Mutating a minibinder against Immunity protein 70

The target is Immunity protein 70 from Actinomycetes, possibly a single domain of it.

Target sequence: MGLMLFPGDGDVTSPDVSWSYTSFHMFREWLADVEGFTLAEMNGFGGDRAWSSISTTLTPLLDHPDDDGSLTTTQCAVMLPRLEAIIDQFHPEDSDPVLQRRVDDTRQLVTVMKYCLDKGAELLFG

Starting binder sequence: MSARYYVKYVVKELEAMRGPLSRRQIELVVALVSRFVDIGRREGLLDRENLEDLVDAIAELLRRGELRSVETARRSGEEVAEIVKERHDARHR

Folding the sequences together gives this model.
């Protein structure tokens, strides 16, 4: 079992996105790299760098426990434009399956977050 | 983890195995899984192997048409928890 991000709307059939905990860590490392910083250097990930020194709208997802909690609809709305821009920025080549997986995961996360906004539901970490 | 996580996990696994569940079947699965999770928290049964056993048991009950009421589903959750606990204990002897 691993992490599932899913809407807190009580609907067991709603869209979701899932990773092993290792794959989620790697996904967040990739997002940090895209945003121009190294996740391992940050407070909470073994480093000393403060999150206040980072300029990204993705902080609610990156500076978050991976096994509990939630993101509010406001946090999802703030992050969505950047996540969509990231999807549009990358056009994985056939020989880059890791990049393809990262982009696919981002697309699914965007789908779930849009669902959360439509329903007025928080995004739960489970 | 919340009971909603486990219920969603089980429904997703069942639909991957056998296709969409009806609204009534979802109601019965929710009742069964909620009862199993209540017991499983106390007995330490909420790990991957035991949840796979739970999913397999539910799939068989659905195939045989044995989930017909919420009360039957709750009783089935208790019975499956007993079976899973016996298997769990055997693996950890």
């Amino acid at each position: 079992m691993g992490l599932m991000l899913f809407p807190g709307d009580g609907d067991v059939t709603s869209p979701d996105v899932s990773w092993s905990y290792t794959s989620f860590h790697m996904f967040r490392e990739w997002l940090a790299d895209v945003e121009g910083f190294t996740l391992a250097e940050m407070n909470g990930f073994g480093g000393d760098r403060a999150w206040s020194s980072i300029s990204t709208t993705l902080t609610p997802l990156l500076d978050h426990p991976d096994d509990d909690g939630s993101l509010t609809t406001t946090q999802c709305a703030v992050m969505l434009p950047r996540l969509e821009a990231i999807i549009d920025q990358f056009h994985p080549e056939d020989s880059d399956p890791v990049l393809q997986r990262r982009v696919d995961d981002t697309r699914q996360l965007v789908t779930v977050m849009k669902y959360c906004l439509d329903k007025g539901a928080e995004l739960l970490f489970g | 983890m919340s009971a909603r996580y486990y219920v969603k996990y089980v429904v997703k696994e069942l639909e991957a195995m056998r296709g969409p569940l009806s609204r009534r079947q979802i109601e019965l699965v929710v009742a069964l899984v909620s009862r199993f999770v209540d017991i499983g928290r106390r007995e330490g049964l909420l790990d991957r192997e035991n949840l796979e056993d739970l999913v397999d048991a539910i799939a068989e009950l659905l195939r045989r048409g044995e989930l017909r009421s919420v009360e039957t589903a709750r009783r089935s959750g208790e019975e499956v928890a007993e079976i899973v606990k016996e298997r769990h204990d055997a693996r950890h002897r």

Every structure and binding outcome here is a computed prediction, and none is measured.

The first mutant changes lysine 12 to arginine and alanine 16 to lysine, both in the binder's first helix, and it is a poorer predicted binder than the starting design. Originally, binder Lys12 forms a salt bridge with target Asp16 and a hydrogen bond to target Ser18, while Ala16 makes no lasting contact. The mutant cannot be placed reliably on the target, so contacts cannot tell us which mutation is responsible. Neither is kept.

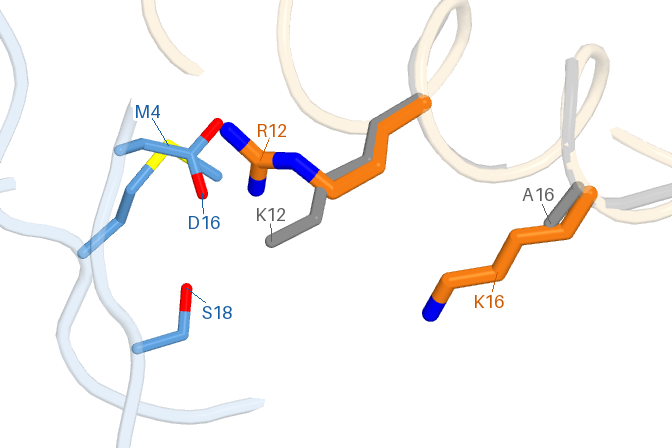
Lysine 12 to arginine and alanine 16 to lysine, overlaid on the earlier pose, with old side chains in gray, new ones in orange, and target Met4, Asp16 and Ser18 in blue. Dashes in these pictures mark polar contacts in a single prediction; some don't hold up in repeat predictions, and the text doesn't count them.

With arginine 4 to methionine and tyrosine 9 to tryptophan, in the same helix, predicted affinity rises sharply. Binder Arg4 rested against target Gly8, whereas the methionine lies against target Phe6, Gly10 and Val12. Binder Trp9 touches target Met1 as the tyrosine did, and binder Arg48 largely loses that contact. A flexible, nonpolar side chain plausibly suits the Phe6 and Val12 surface better than a charged one, though this mutant does not separate the mutations. Both are carried forward.

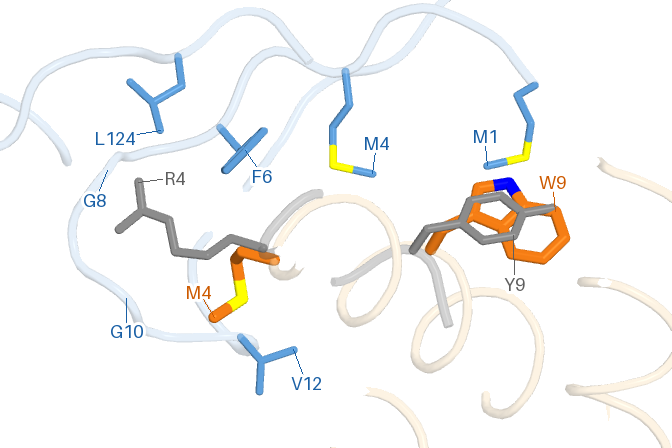
Arginine 4 to methionine and tyrosine 9 to tryptophan, with target Met1, Phe6, Gly8, Gly10 and Val12.

Changing histidine 88 to glutamine, in the fourth helix, leaves predicted affinity about where it was. Neither side chain engages the target consistently, so there is little to gain or lose, and the histidine stays.

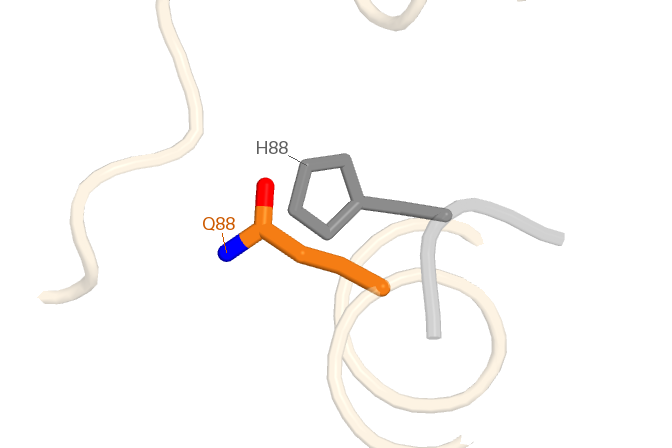
Histidine 88 to glutamine, with no target residue near enough to draw.

Back in the first helix, tryptophan 9 to isoleucine is predicted to bind about as tightly as the best design so far. The smaller side chain only grazes target Met1 and Met4, and binder Tyr5 also loses its contact with target Met1. The large ring therefore seems dispensable, which hints that the earlier gain owed more to binder Met4. Trp9 is retained.

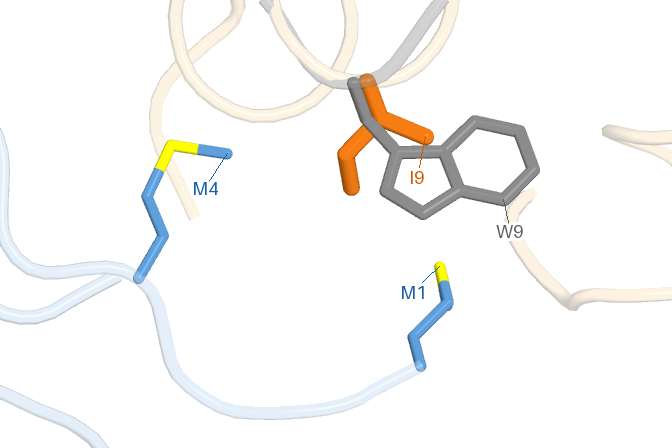
Tryptophan 9 to isoleucine, beside target Met1 and Met4.

Arginine 48 to valine, in the third helix, is expected to have little effect on affinity. The valine sits against target Met1, which the arginine only brushes, but closer contact with this terminal residue apparently adds little. The mutation is set aside.

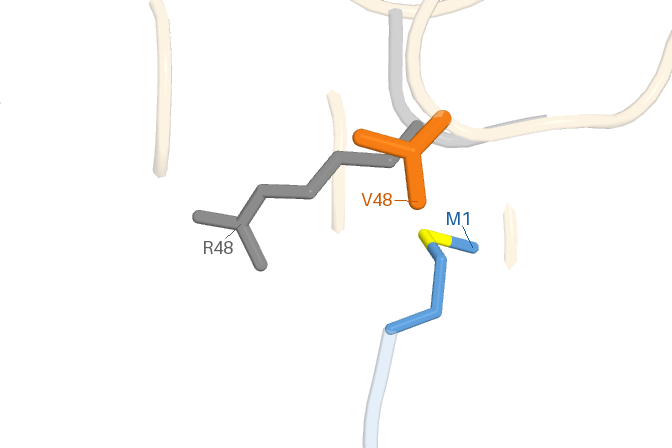
Arginine 48 to valine, beside target Met1.

Mutating tyrosine 5 to leucine, in the first helix, gives a poorer predicted binder. The tyrosine lies among target Met1, Met4, Phe6 and Gly126, the last three in strands, and hydrogen bonds to the backbone of target Gly2. Leucine reaches only Phe6 and Gly126 and has no hydroxyl for that bond. Binder Trp9 picks up contacts with target Gly2, Leu3 and Met4, while binder Met1, Tyr6 and Val11 lose theirs. The site probably needs the ring's breadth, its polar tip or both, and Tyr5 stays.

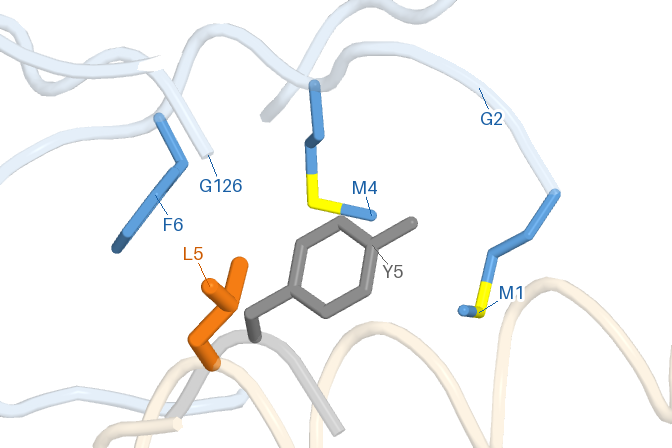
Tyrosine 5 to leucine, among target Met1, Gly2, Met4, Phe6 and Gly126.

In the loop that begins the binder, methionine 1 to histidine is expected to enhance affinity. Both side chains rest on target Gly126, and the only other difference is that binder Val30 loses contact with target Val12. A polar ring might suit the end of the target chain, but the contacts do not explain the gain. His1 becomes part of the best design so far.

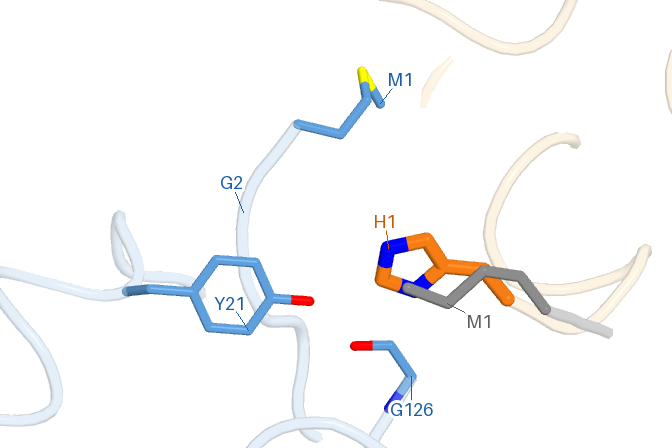
Methionine 1 to histidine, with target Met1, Gly2, Tyr21 and Gly126.

When tyrosine 5 to methionine is combined with valine 11 to leucine, both in the first helix, predicted affinity falls steeply. Binder Met5 still touches target Met4 and Gly126, but gives up Met1, Phe6 and the hydrogen bond to Gly2. Binder Leu11 meets target Val12 as the valine did, and Val30 regains that contact, while binder Lys8 and Lys12 no longer press against target Asp16. Given the leucine result at position 5, losing the tyrosine is the likelier cause, although Leu11 may contribute. Both mutations are dropped.

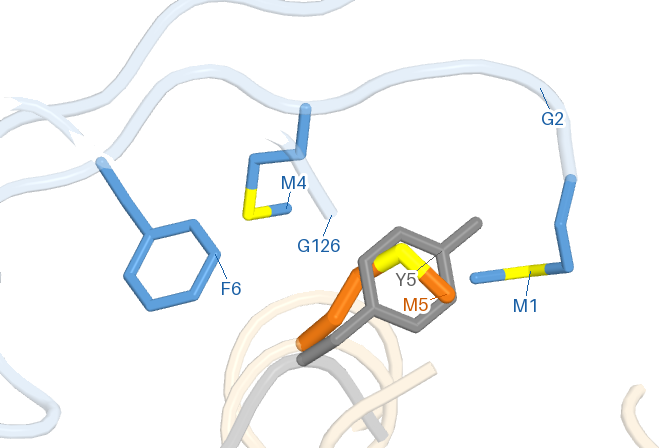
Tyrosine 5 to methionine, among target Met1, Gly2, Met4, Phe6 and Gly126.

The mutant carrying valine 7 to methionine and lysine 12 to arginine, again in the first helix, is predicted to bind more tightly. Binder Arg12 keeps the salt bridge to target Asp16 and adds a hydrogen bond to the backbone of target Ser14. Around target Val12, binder Met7 and Val11 now make only glancing contact, and Val30 comes back against it. Arginine's broad guanidinium group can serve a carboxylate and a backbone carbonyl together, which is an attractive but unproven explanation. The result also suggests that the first mutant suffered from Lys16 or from its different background. Met7 and Arg12 are both kept.

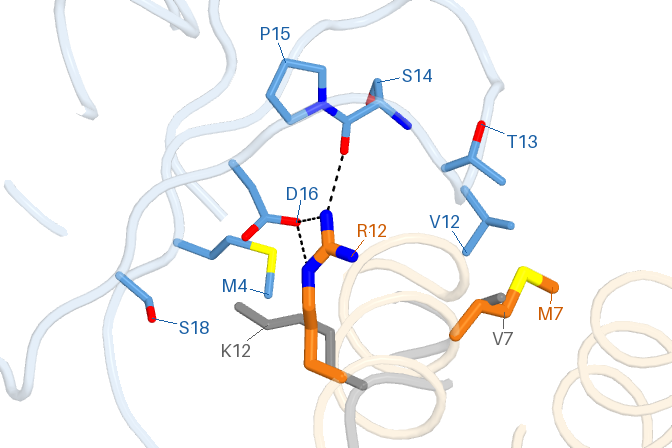
Valine 7 to methionine and lysine 12 to arginine, along target Val12, Thr13, Ser14, Pro15 and Asp16.

Arginine 48 to glutamate reverses a charge in the third helix, and predicted affinity hardly moves. In this background both side chains touch target Met1, and the glutamate also hydrogen bonds to its backbone. Binder Tyr6 gains contact with target Met1, while binder Lys8 sits less closely against target Asp16. Position 48 seems to accept positive, negative and nonpolar residues alike, and the arginine remains.

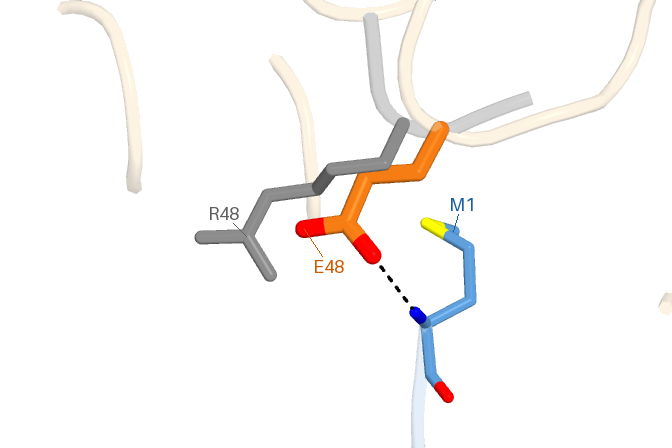
Arginine 48 to glutamate, beside target Met1.

Valine 11 to tyrosine in the first helix, together with leucine 51 to methionine in the third, makes a better predicted binder. Where the valine scarcely reached target Val12, the tyrosine covers both Val12 and Thr13. Binder Met51 contacts target Met1 as the leucine did, Tyr6 joins it there, and binder Arg12 gains a hydrogen bond to the backbone of target Thr13. Fuller coverage of this target loop may account for the gain, but Met51 cannot be excluded. Both enter the best design so far.

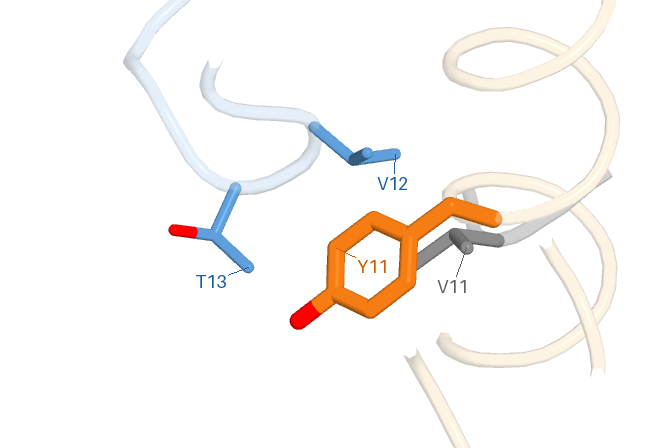
Valine 11 to tyrosine, with target Val12 and Thr13.

Lysine 8 to asparagine, in the first helix, is expected to reduce affinity greatly. The lysine lies against target Met4, Phe6, Val12 and Asp16, and forms a salt bridge with that aspartate. It also hydrogen bonds to the backbone of target Val12 and to both backbone and side chain of Ser14. With asparagine, no dependable model of the complex emerges. A short, neutral side chain presumably cannot cross the nonpolar surface and satisfy the oxygens beyond it. Lys8 stays.

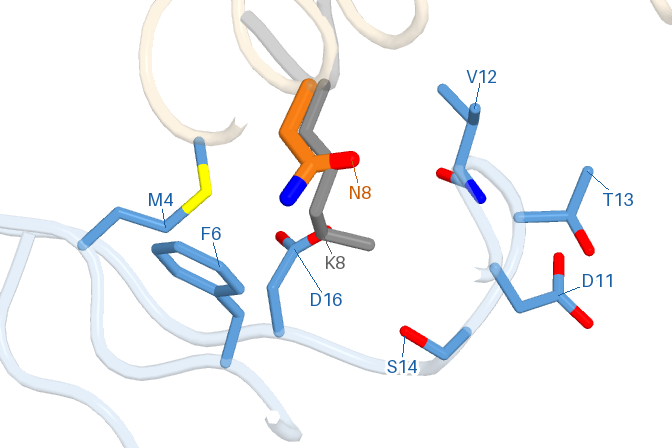
Lysine 8 to asparagine, overlaid on the earlier pose, with target Met4, Phe6, Val12, Ser14 and Asp16.

Pairing lysine 8 to arginine with arginine 74 to lysine leaves predicted affinity essentially unchanged. Position 74, in the fourth helix, has no persistent target contact either way. Binder Arg8 preserves the lysine's packing and salt bridge, and its backbone hydrogen bonds go to target Asp11, Ser14 and Pro15. Binder Tyr11 loses target Val12, and Arg12 loses its bond to target Thr13. Another long, positive side chain appears to do the job at position 8, but neither mutation is adopted.

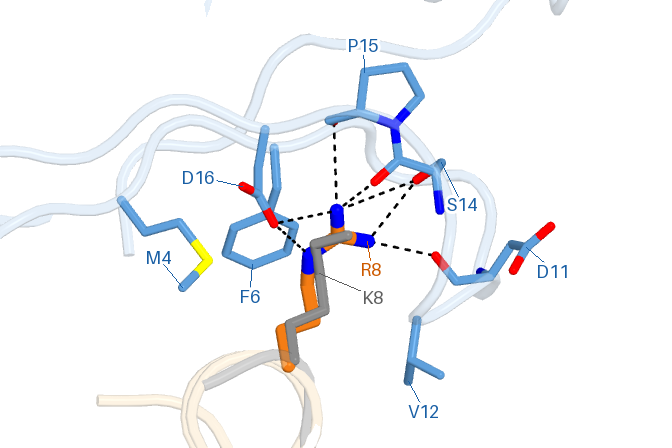
Lysine 8 to arginine, with target Met4, Phe6, Asp11, Val12, Ser14, Pro15 and Asp16.

A mutant with lysine 8 to arginine and arginine 12 to methionine is predicted to bind more weakly. Binder Arg8 makes much the same contacts as in the previous mutant. Binder Met12 leans on target Met4, giving up the salt bridge to Asp16 and the backbone hydrogen bonds to Thr13 and Ser14. Since Arg8 was tolerated before, the loss of these polar interactions is the probable cause. The best design so far stands.

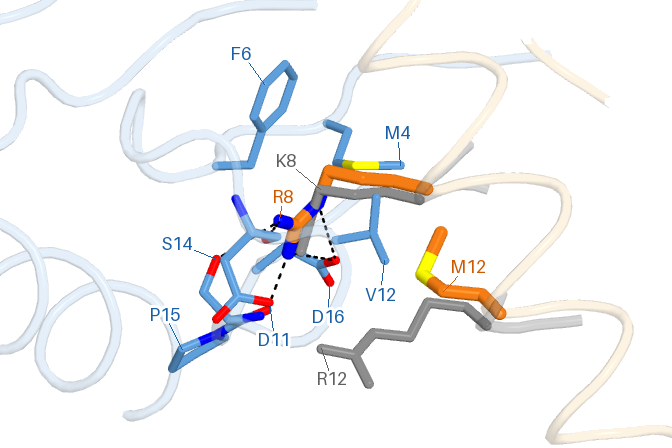
Lysine 8 to arginine and arginine 12 to methionine, with target Met4, Phe6, Asp11, Ser14 and Asp16.

Tyrosine 11 to isoleucine gives a comparable predicted binder. The isoleucine touches target Val12 but not Thr13, and binder Arg12 loses its hydrogen bond to Thr13. Those contacts thus seem optional, which cautions against crediting the aromatic ring for the gain that came with Tyr11 and Met51. The tyrosine is left in place.

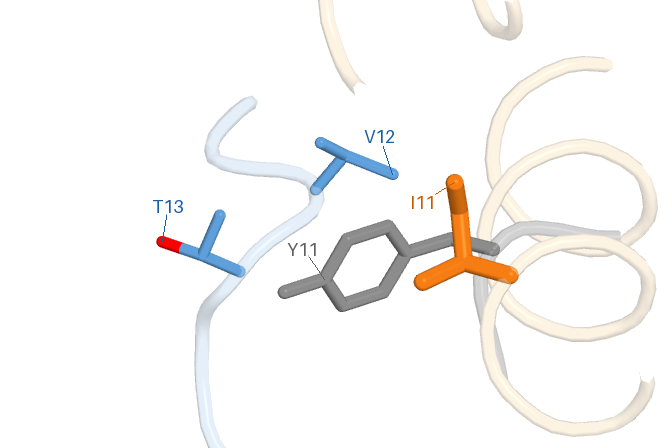
Tyrosine 11 to isoleucine, with target Val12 and Thr13.

With methionine 4 to leucine, in the first helix, predicted affinity falls. Leucine touches the same target residues, Phe6, Gly10 and Val12, and binder Arg12 loses its bond to target Thr13. That bond was lost without penalty in other mutants, so the contacts alone do not explain the drop. Perhaps unbranched methionine fits this surface better than branched leucine. Binder Met4 is retained.

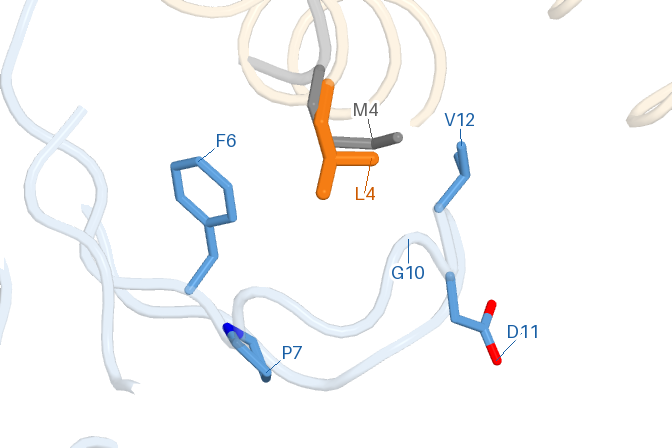
Methionine 4 to leucine, with target Phe6, Pro7, Gly10, Asp11 and Val12.

The best design overall is the one that introduced Tyr11 and Met51, and it also carries His1, Met4, Met7, Trp9 and Arg12. It is predicted to bind far more tightly than the starting design, and its interface is modelled with confidence.

Final binder sequence: HSAMYYMKWVYRELEAMRGPLSRRQIELVVALVSRFVDIGRREGLLDRENMEDLVDAIAELLRRGELRSVETARRSGEEVAEIVKERHDARHR

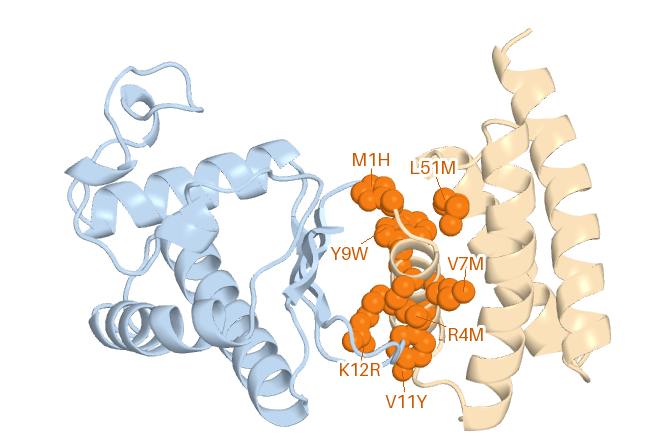
The whole final complex, with the target in pale blue, the binder in pale orange, and side chains that differ from the start as orange spheres.

The predictions favor a binder whose first helix covers target Met4 and Phe6 and the loop from Gly10 to Asp16. At binder position 8 they favor a long, positive side chain, lysine or arginine, that reaches target Asp16 and the loop backbone, supported by another positive residue, here arginine, at position 12. They favor tyrosine at position 5, with its ring on the target's strands and a hydrogen bond to target Gly2, and methionine at position 4 against target Phe6 and Val12. Histidine is preferred to methionine at position 1, tyrosine and isoleucine serve about equally at 11, and positions 9 and 48 tolerate quite different side chains. The changes to avoid are a short, neutral residue at 8, an aliphatic replacement at 5, leucine at 4 and, probably, removal of the positive charge at 12.